# Fitting a minibinder to an Aha1-like domain

This site asks a binder to cover a broad hydrophobic surface of strands and loops while accommodating the charged and polar side chains around it. The target is a bacterial Activator of Hsp90 ATPase homologue 1/2-like C-terminal domain-containing protein, and the binder is a three-helix design of 71 residues. All structures and binding effects here are computed predictions, not experimental measurements.

Target sequence: MTGATSHAARVIRAGPEALYGAFVDPEALAAWLPPAEMTGRIHQFDARIGGGYRMSLFYPTDEHDRRGKTRDREDMVEVRFVELSPPRRIVEAVRFVSDDPGFAGVMTMTATFQPVRGGTEVMLLFENLPPGLRPEDNDAGARLSLEQLARRFEAGTEPATGQR

Starting binder and first parent: SLAAFLPAFAAGNAPAGFLDFLFFLAYLRREVRERRREAGEEVGEDDDEEVDEEAHKLFRYYIRQFRRLLR

In silico complex, binder last:
């Protein structure tokens, strides 16, 4: 069954190697983990085709489902790397581990990093969206994610190491 | 609480922040579903459509707040 699709794209003033690297770096992935009142964890990171990682969000004090605030309840995403073609393309199979039918199935996320005038065009394409995720909502989230990425690489002090 | 998500999103730390929005939507849908169950609402296929609609409205609201914090 073909699910819905969604996409977002943005030209970011950084090189494709740096942008690609952020998507496969466990330290960078861990840095956006949730607020202090929630606990995030990355498990089993393996940046090879057929590898992947698992990411969990624990709700230790959230009154959402009292069992979810203990370690008996967690939200978990499983990510498998279907394609790794540095620095141009990543394909991930993304599965949210949940009994909620709105998150059933396996979504595909494709990231591409195309050199263009003025930087790198980063495109995120999502296919087979879960039934409970509207394409327009995922577009908005993906677009904001690219905006965050751009702000980090364009405004911060973390550009790729340049000449002295 | 939902208020805890906004500061984390505004910090702008994640190169793959789309996972944040997946977790956020999952949290919203769970909250909506539990609130409806506690209110004694009937369970069924129409209930899932109402959960989807309410979660969508909340998602849009918080995305707007998030944009304001990024400013």
């Amino acid at each position: 069954m073909t699910g819905a699709t969604s996409h977002a794209a943005r030209v970011i003033r950084a090189g494709p190697e740096a942008l690609y690297g952020a998507f496969v770096d466990p330290e960078a992935l861990a840095a956006w983990l949730p607020p202090a009142e929630m606990t995030g964890r990355i498990h089993q990171f393996d940046a090879r085709i057929g590898g992947g990682y698992r990411m969990s969000l624990f709700y230790p004090t959230d009154e959402h489902d009292r069992r979810g605030k203990t370690r008996d309840r967690e939200d978990m995403v499983e990510v498998r790397f279907v394609e790794l073609s540095p620095p141009r393309r990543i394909v991930e199979a993304v599965r949210f581990v949940s009994d909620d039918p709105g998150f059933a199935g396996v979504m595909t996320m494709t990231a591409t990093f195309q050199p263009v005038r003025g930087g790198t065009e980063v495109m995120l394409l999502f296919e087979n969206l879960p039934p409970g995720l509207r394409p327009e909502d995922n577009d908005a989230g993906a677009r904001l994610s690219l905006e965050q990425l751009a702000r980090r690489f364009e405004a911060g002090t973390e550009p790729a190491t340049g000449q002295r | 609480s939902l208020a805890a998500f906004l500061p984390a999103f505004a910090a702008g730390n994640a190169p793959a922040g789309f996972l944040d929005f997946l977790f956020f939507l999952a949290y919203l849908r769970r909250e909506v579903r539990e609130r409806r169950r506690e209110a004694g609402e009937e369970v069924g296929e129409d209930d899932d459509e109402e959960v989807d609609e309410e979660a969508h409205k909340l998602f849009r609201y918080y995305i707007r707040q998030f944009r304001r914090l990024l400013r």

## 1. Phe18Tyr, Phe23Met, Arg30Val

With Phe18Tyr, Phe23Met and Arg30Val in helix 2, the modelled interaction gets much weaker. In the parent, Phe18 meets target Met109 and Phe126, Phe23 lies across the target's strands, and Arg30 pairs with target Asp75. The variant has no reliable placement, and the three effects cannot be separated.

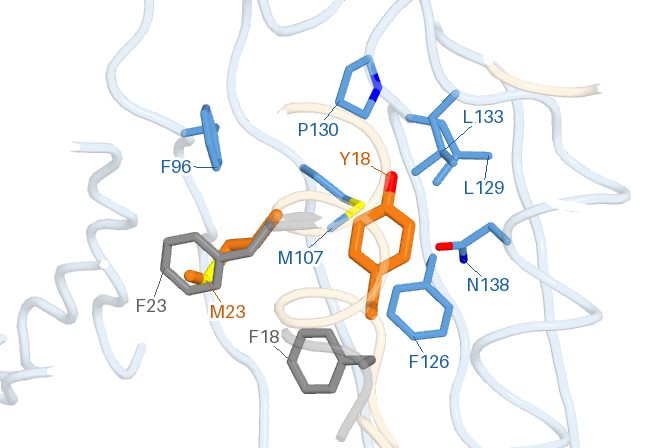
Phe23Met and Phe18Tyr are overlaid on the parent's pose near target Phe96, Met107 and Phe126, with old side chains gray, new ones orange and target residues blue. Only one of the repeated predictions is pictured each time, with dashes for its possible hydrogen bonds; only those that persist from model to model count as bonds in the text.

## 2. Ala16Leu, Phe66His, Arg67Ile

Ala16Leu, Phe66His and Arg67Ile greatly weaken the modelled interaction, leaving the pose uncertain. The parent's loop residue Ala16 only grazes target Leu29, but its helix 3 residues Phe66 and Arg67 cover target Leu144, and the arginine pairs with target Glu147. Isoleucine cannot supply that charge, which may contribute.

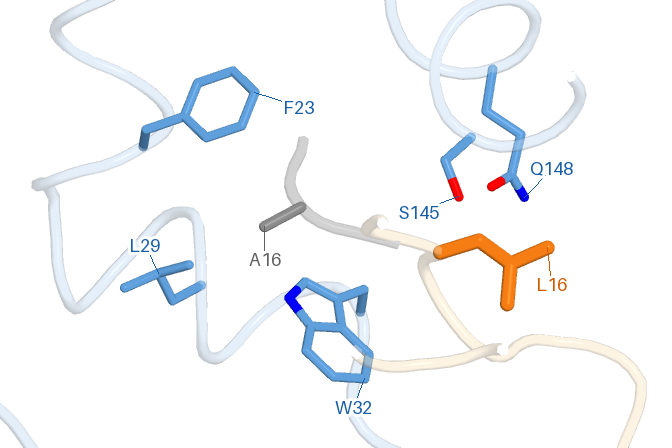
Ala16Leu is overlaid on the parent's pose near target Leu29, Trp32 and Gln148.

## 3. Ala16Asn, Phe21Lys, His56Ser

Combining Ala16Asn, Phe21Lys and His56Ser makes the modelled interaction far weaker. Binder Phe21 originally rests on target Gly141 and Leu144, while binder His56 hydrogen-bonds to target Arg134 and Asp137. Added charge at the first site and shorter reach at the second are plausible costs, though no dependable pose confirms either.

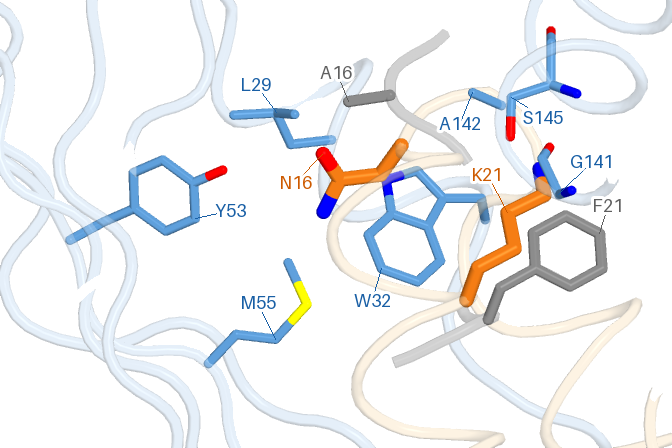
Phe21Lys and Ala16Asn are overlaid on the parent's pose near target Leu29, Gly141 and Ser145.

## 4. Phe59Gln

Phe59Gln alone sharply weakens the modelled interaction. The parent's helix 3 ring lies against target Asp137, and the variant cannot be placed confidently. That contact hardly explains so large a loss, so the ring may also support the binder's fold.

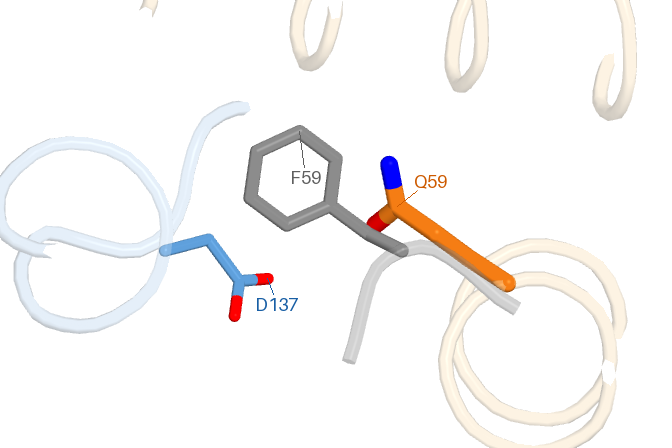
Phe59Gln is shown beside target Asp137.

## 5. Phe5Trp

With Phe5Trp in helix 1, the modelled interaction gets stronger, and this variant becomes the parent. Phenylalanine touches target Met38, whereas tryptophan also reaches target Pro35 and Leu57. The larger ring probably covers this nonpolar patch more fully. The gain comes despite lost backbone hydrogen bonds from binder Gly17 and Phe18 to target Ser145.

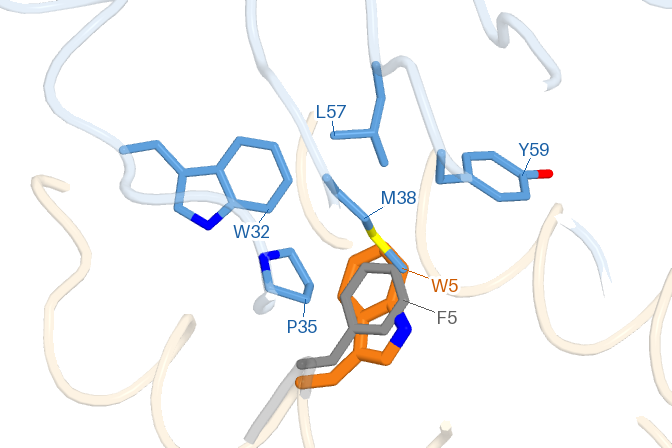
Phe5Trp is shown with target Pro35, Met38 and Leu57.

## 6. Pro15Val, Gly17Asn, Phe23Met

Pro15Val, Gly17Asn and Phe23Met give a much weaker modelled interaction, with no trustworthy pose. In the parent's loop, Pro15 nestles against target Ala22, Phe23, Ala28 and Leu29, and Gly17 brushes target Ser145. Replacing proline and glycine may reshape this loop, but the binder also loses its own Phe23 ring.

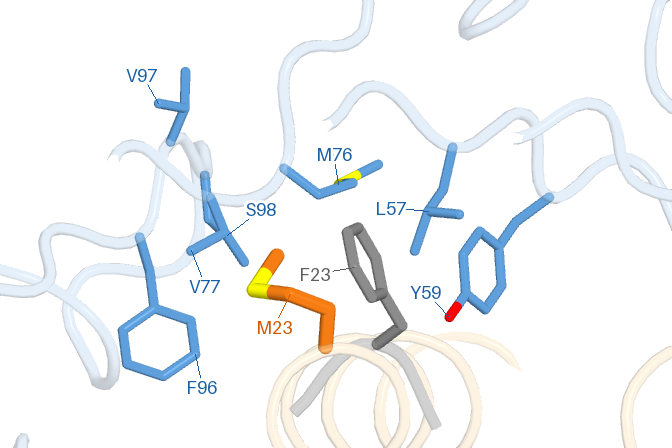
Phe23Met is shown with target Leu57, Val77 and Phe96.

## 7. Trp5Gly

After Trp5Gly, the modelled interaction is far weaker. Glycine keeps none of tryptophan's contacts with target Pro35, Met38 and Leu57. The binder shifts, and its Phe9 reaches target Pro35 but loses a backbone hydrogen bond to target Gln148. A large ring at position 5 appears to anchor helix 1.

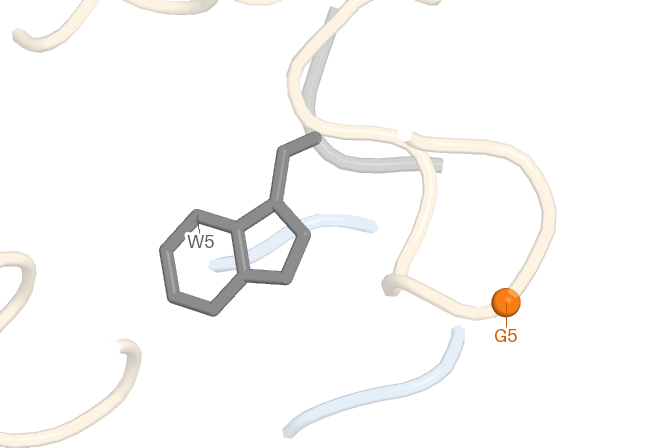
Trp5Gly is shown with the parent laid onto the new pose and no target residue near enough to draw.

## 8. Leu22Tyr, Ala26Leu, Phe66Leu

Leu22Tyr, Ala26Leu and Phe66Leu weaken the modelled interaction. Binder Tyr22 keeps leucine's contact with target Phe96, extends the packing and hydrogen-bonds to target Asn138. However, binder Leu26 now presses against target Asp75 and Asp100, possibly shielding their charges from water. Binder Phe23 and Ile63 also lose target Phe96 and Leu144, respectively, so the new contacts come with losses.

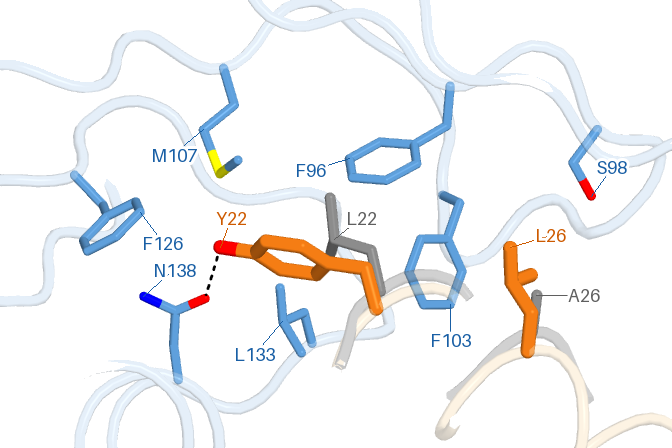
Leu22Tyr and Ala26Leu are shown with target Phe96, Phe103 and Asn138.

## 9. Arg29Gln, Phe59Tyr, Phe66Tyr

The variant carrying Arg29Gln, Phe59Tyr and Phe66Tyr has a much weaker modelled interaction and no settled placement. Glutamine cannot reproduce binder Arg29's salt bridge to target Asp100. The tyrosines add hydroxyls to rings that sat by target Asp137 and Leu144, and any of these changes could matter.

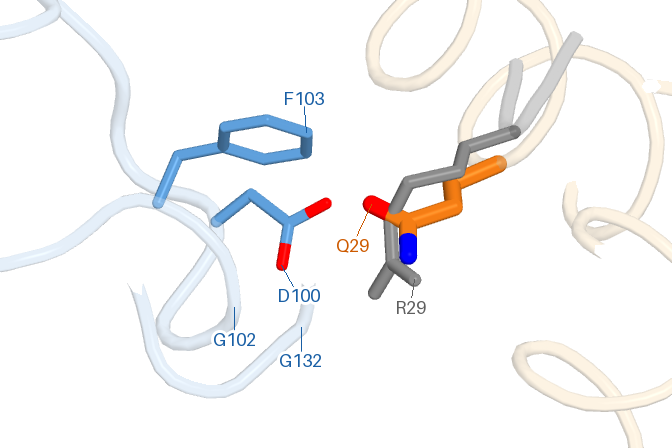
Arg29Gln is shown with target Asp100 and Phe103.

## 10. Arg33Lys, Phe66Trp, Leu70Gln

With Arg33Lys, Phe66Trp and Leu70Gln, the modelled interaction gets far weaker. Binder Lys33 preserves the salt bridge to target Asp100, and Trp66 makes fuller contact with target Leu144 and Gln148. Binder Gln70, however, only skims target Arg151, where leucine lay against both that residue and Leu144. Losing this nonpolar cover is a plausible cause, though it is not isolated.

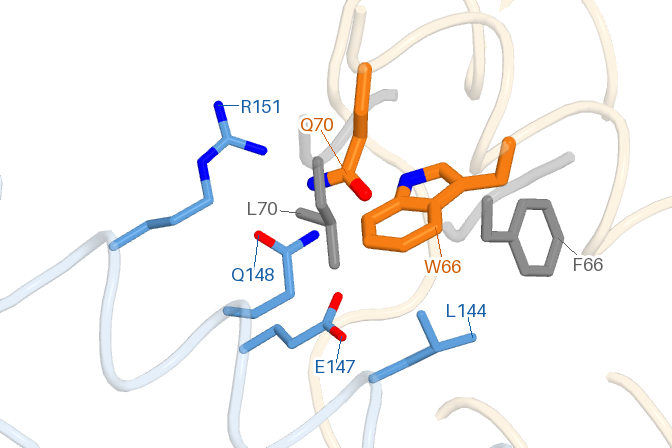
Leu70Gln and Phe66Trp are shown with target Leu144, Gln148 and Arg151.

## 11. Trp5Phe, Asp20Leu, His56Ser

Together, Trp5Phe, Asp20Leu and His56Ser greatly weaken the modelled interaction and leave the pose unresolved. The first reverses an earlier gain, and the second replaces a neighbour of target Trp32. Serine is probably too short to reproduce histidine's hydrogen bonds to target Arg134 and Asp137.

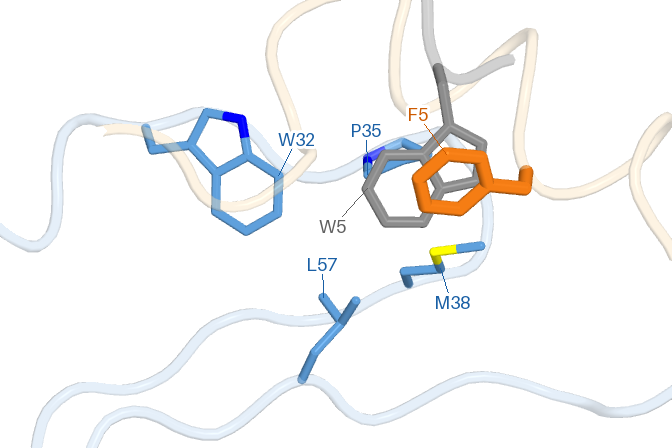
Trp5Phe is overlaid on the parent's pose near target Pro35, Met38 and Leu57.

## 12. Phe23His

Phe23His makes the modelled interaction much weaker, and no reliable pose emerges. The parent's ring spans target Met55 to Leu57, Asp75 to Val77, and Phe96. Histidine is also flat, but it is smaller and more polar, which likely suits this largely hydrophobic surface poorly.

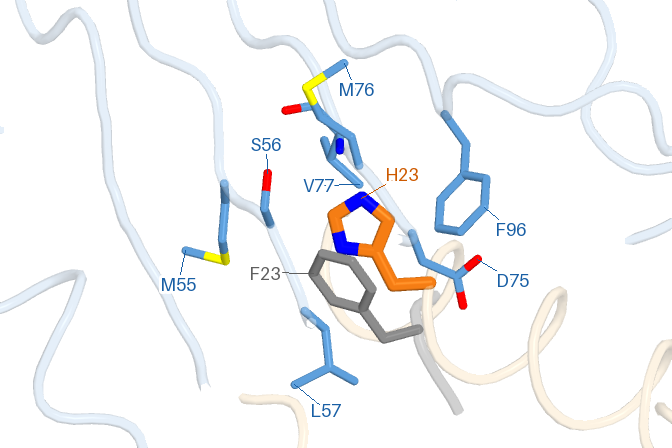
Phe23His is overlaid on the parent's pose near target Met55, Leu57, Val77 and Phe96.

## 13. Phe21Arg

Under Phe21Arg, the modelled interaction weakens drastically. The parent's ring lies on the target helix at Gly141 and Leu144, where glycine leaves room for close packing. Arginine's position is uncertain, but burying its charge there would probably be costly.

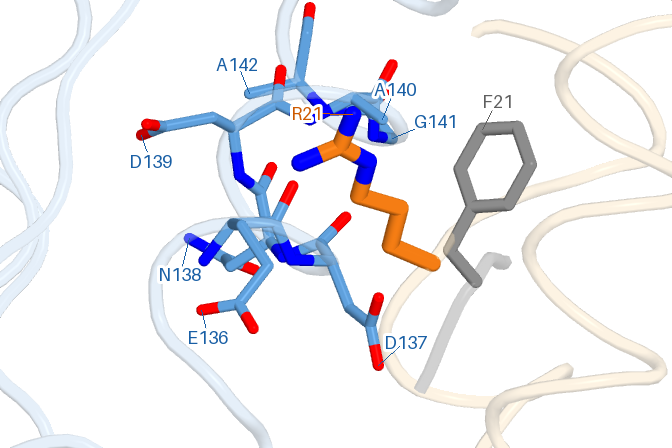
Phe21Arg is overlaid on the parent's pose near target Asp137, Ala140 and Gly141.

## 14. Asn13Met, Phe18Trp, Ile63Asn

Asn13Met, Phe18Trp and Ile63Asn yield a far weaker modelled interaction. In a shifted pose, binder Trp18 keeps target Phe126 and trades Met109 for Val94, Met107 and Gly141. Binder position 13 loses target Arg152, and position 63 loses target Leu144. The new packing, the lost contacts and the shift all come together, so no single mutation can be blamed.

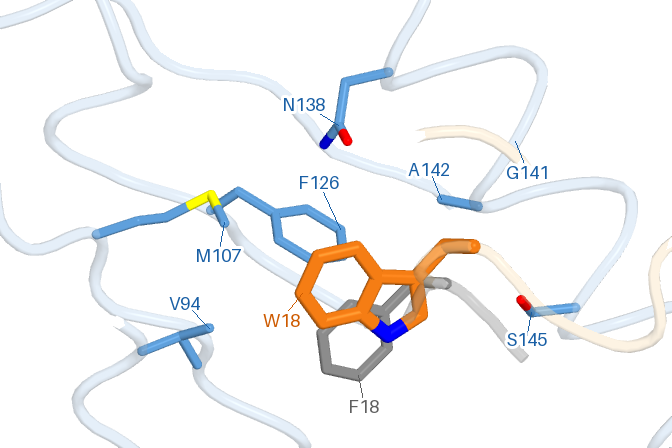
Phe18Trp is shown with target Val94, Met107, Phe126 and Gly141.

## 15. Phe23Pro

Phe23Pro leaves the modelled interaction much weaker, without a credible pose. Proline removes the ring that covers target Met55, Leu57 and Val77. Lacking a backbone amide hydrogen, it may also distort helix 2.

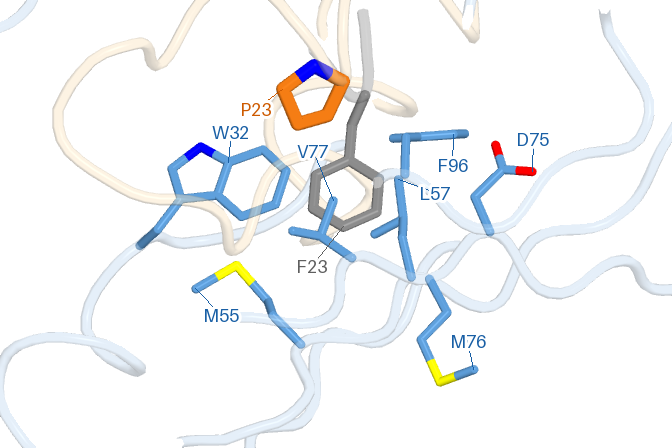
Phe23Pro is overlaid on the parent's pose near target Met55, Leu57 and Val77.

## 16. Phe9Asn, Phe18Val, Arg71Gln

With Phe9Asn, Phe18Val and Arg71Gln, the modelled interaction weakens greatly. Binder Val18 only grazes the pocket where phenylalanine met target Met109 and Phe126, suggesting that it is too small. The pose shifts, and binder Asn9 touches target Pro35 but lacks the earlier backbone hydrogen bond to target Gln148. Binder position 71 makes no lasting contact either way.

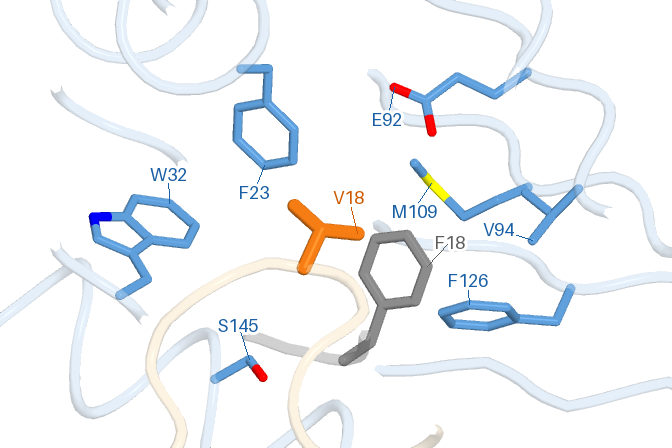
Phe18Val is shown with target Trp32, Met109 and Phe126.

## 17. Ala16Gln, Phe18Trp, Leu22Ile

Ala16Gln, Phe18Trp and Leu22Ile strengthen the modelled interaction, and all three pass into the new parent. Where alanine made only glancing contacts, binder Gln16 lies against target Gln148 and hydrogen-bonds to Arg152. Binder Trp18 adds target Leu124 to Met109 and Phe126, while binder position 22 trades target Phe96 for Phe103 and Leu133.

Fuller pocket filling and a polar contact at the rim may both help. Phe18Trp also appears in variant 14, so the credit belongs to the combination.

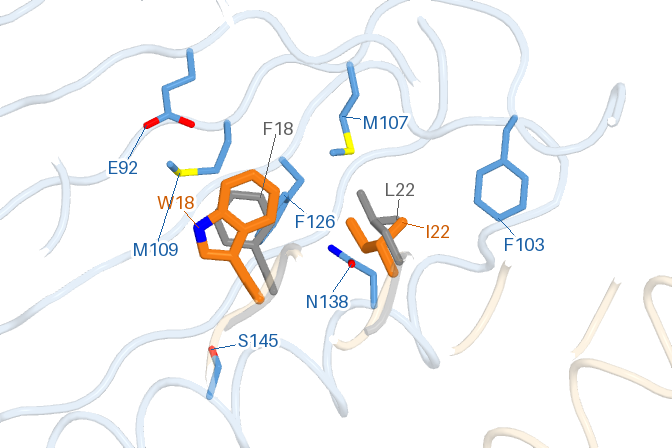
Phe18Trp and Leu22Ile are shown with target Phe103, Met109 and Phe126.

## 18. Gly17Arg

Gly17Arg makes the modelled interaction far weaker, with no dependable placement. The parent's glycine, just before helix 2, only brushes target Ser145, which explains little. Arginine may lack room there or disfavor the loop's backbone shape.

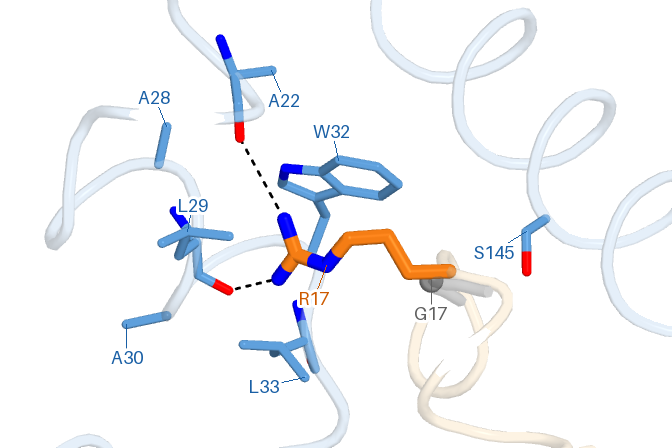
Gly17Arg is shown with target Leu29, Trp32 and Ser145.

## The resulting design

Variant 17 is the best overall, carrying Phe5Trp, Ala16Gln, Phe18Trp and Leu22Ile. Its modelled interaction is far stronger than the starting design's, and its interface is confidently predicted.

Final sequence: SLAAWLPAFAAGNAPQGWLDFIFFLAYLRREVRERRREAGEEVGEDDDEEVDEEAHKLFRYYIRQFRRLLR

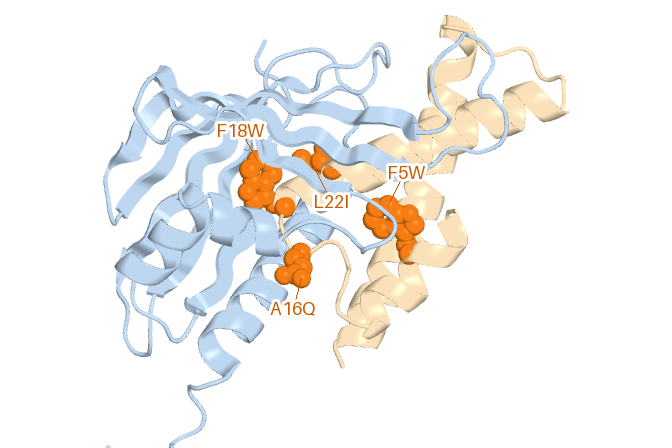
The final complex shows the target in pale blue and the binder in pale orange, with side chains that differ from the start as orange spheres.

## What this target wants

The predictions favor large aromatic anchors on the binder: tryptophan at 5 against target Pro35 and Met38, phenylalanine at 21 against target Gly141 and Leu144, and phenylalanine at 23 across the strands. Single mutations support each of these, along with keeping binder Phe59 and Gly17. Binder Trp18 in the hydrophobic pocket, Ile22 beside target Phe103 and Gln16 reaching target Arg152 are favored as a set.

Around this core, the favored model pairs binder Arg29 and Arg33 with target Asp100, binder Arg30 with target Asp75, and binder Glu53 and His56 with target Arg134. Binder Leu70 lies against target Arg151. None of these is tested alone, so their individual value is less certain.

The predictions disfavor shrinking the anchors, making them polar or charged, placing proline at 23, or putting arginine at 17. Extra bulk is no guarantee either, since variants that gain contacts while giving up established ones can still have a weaker modelled interaction.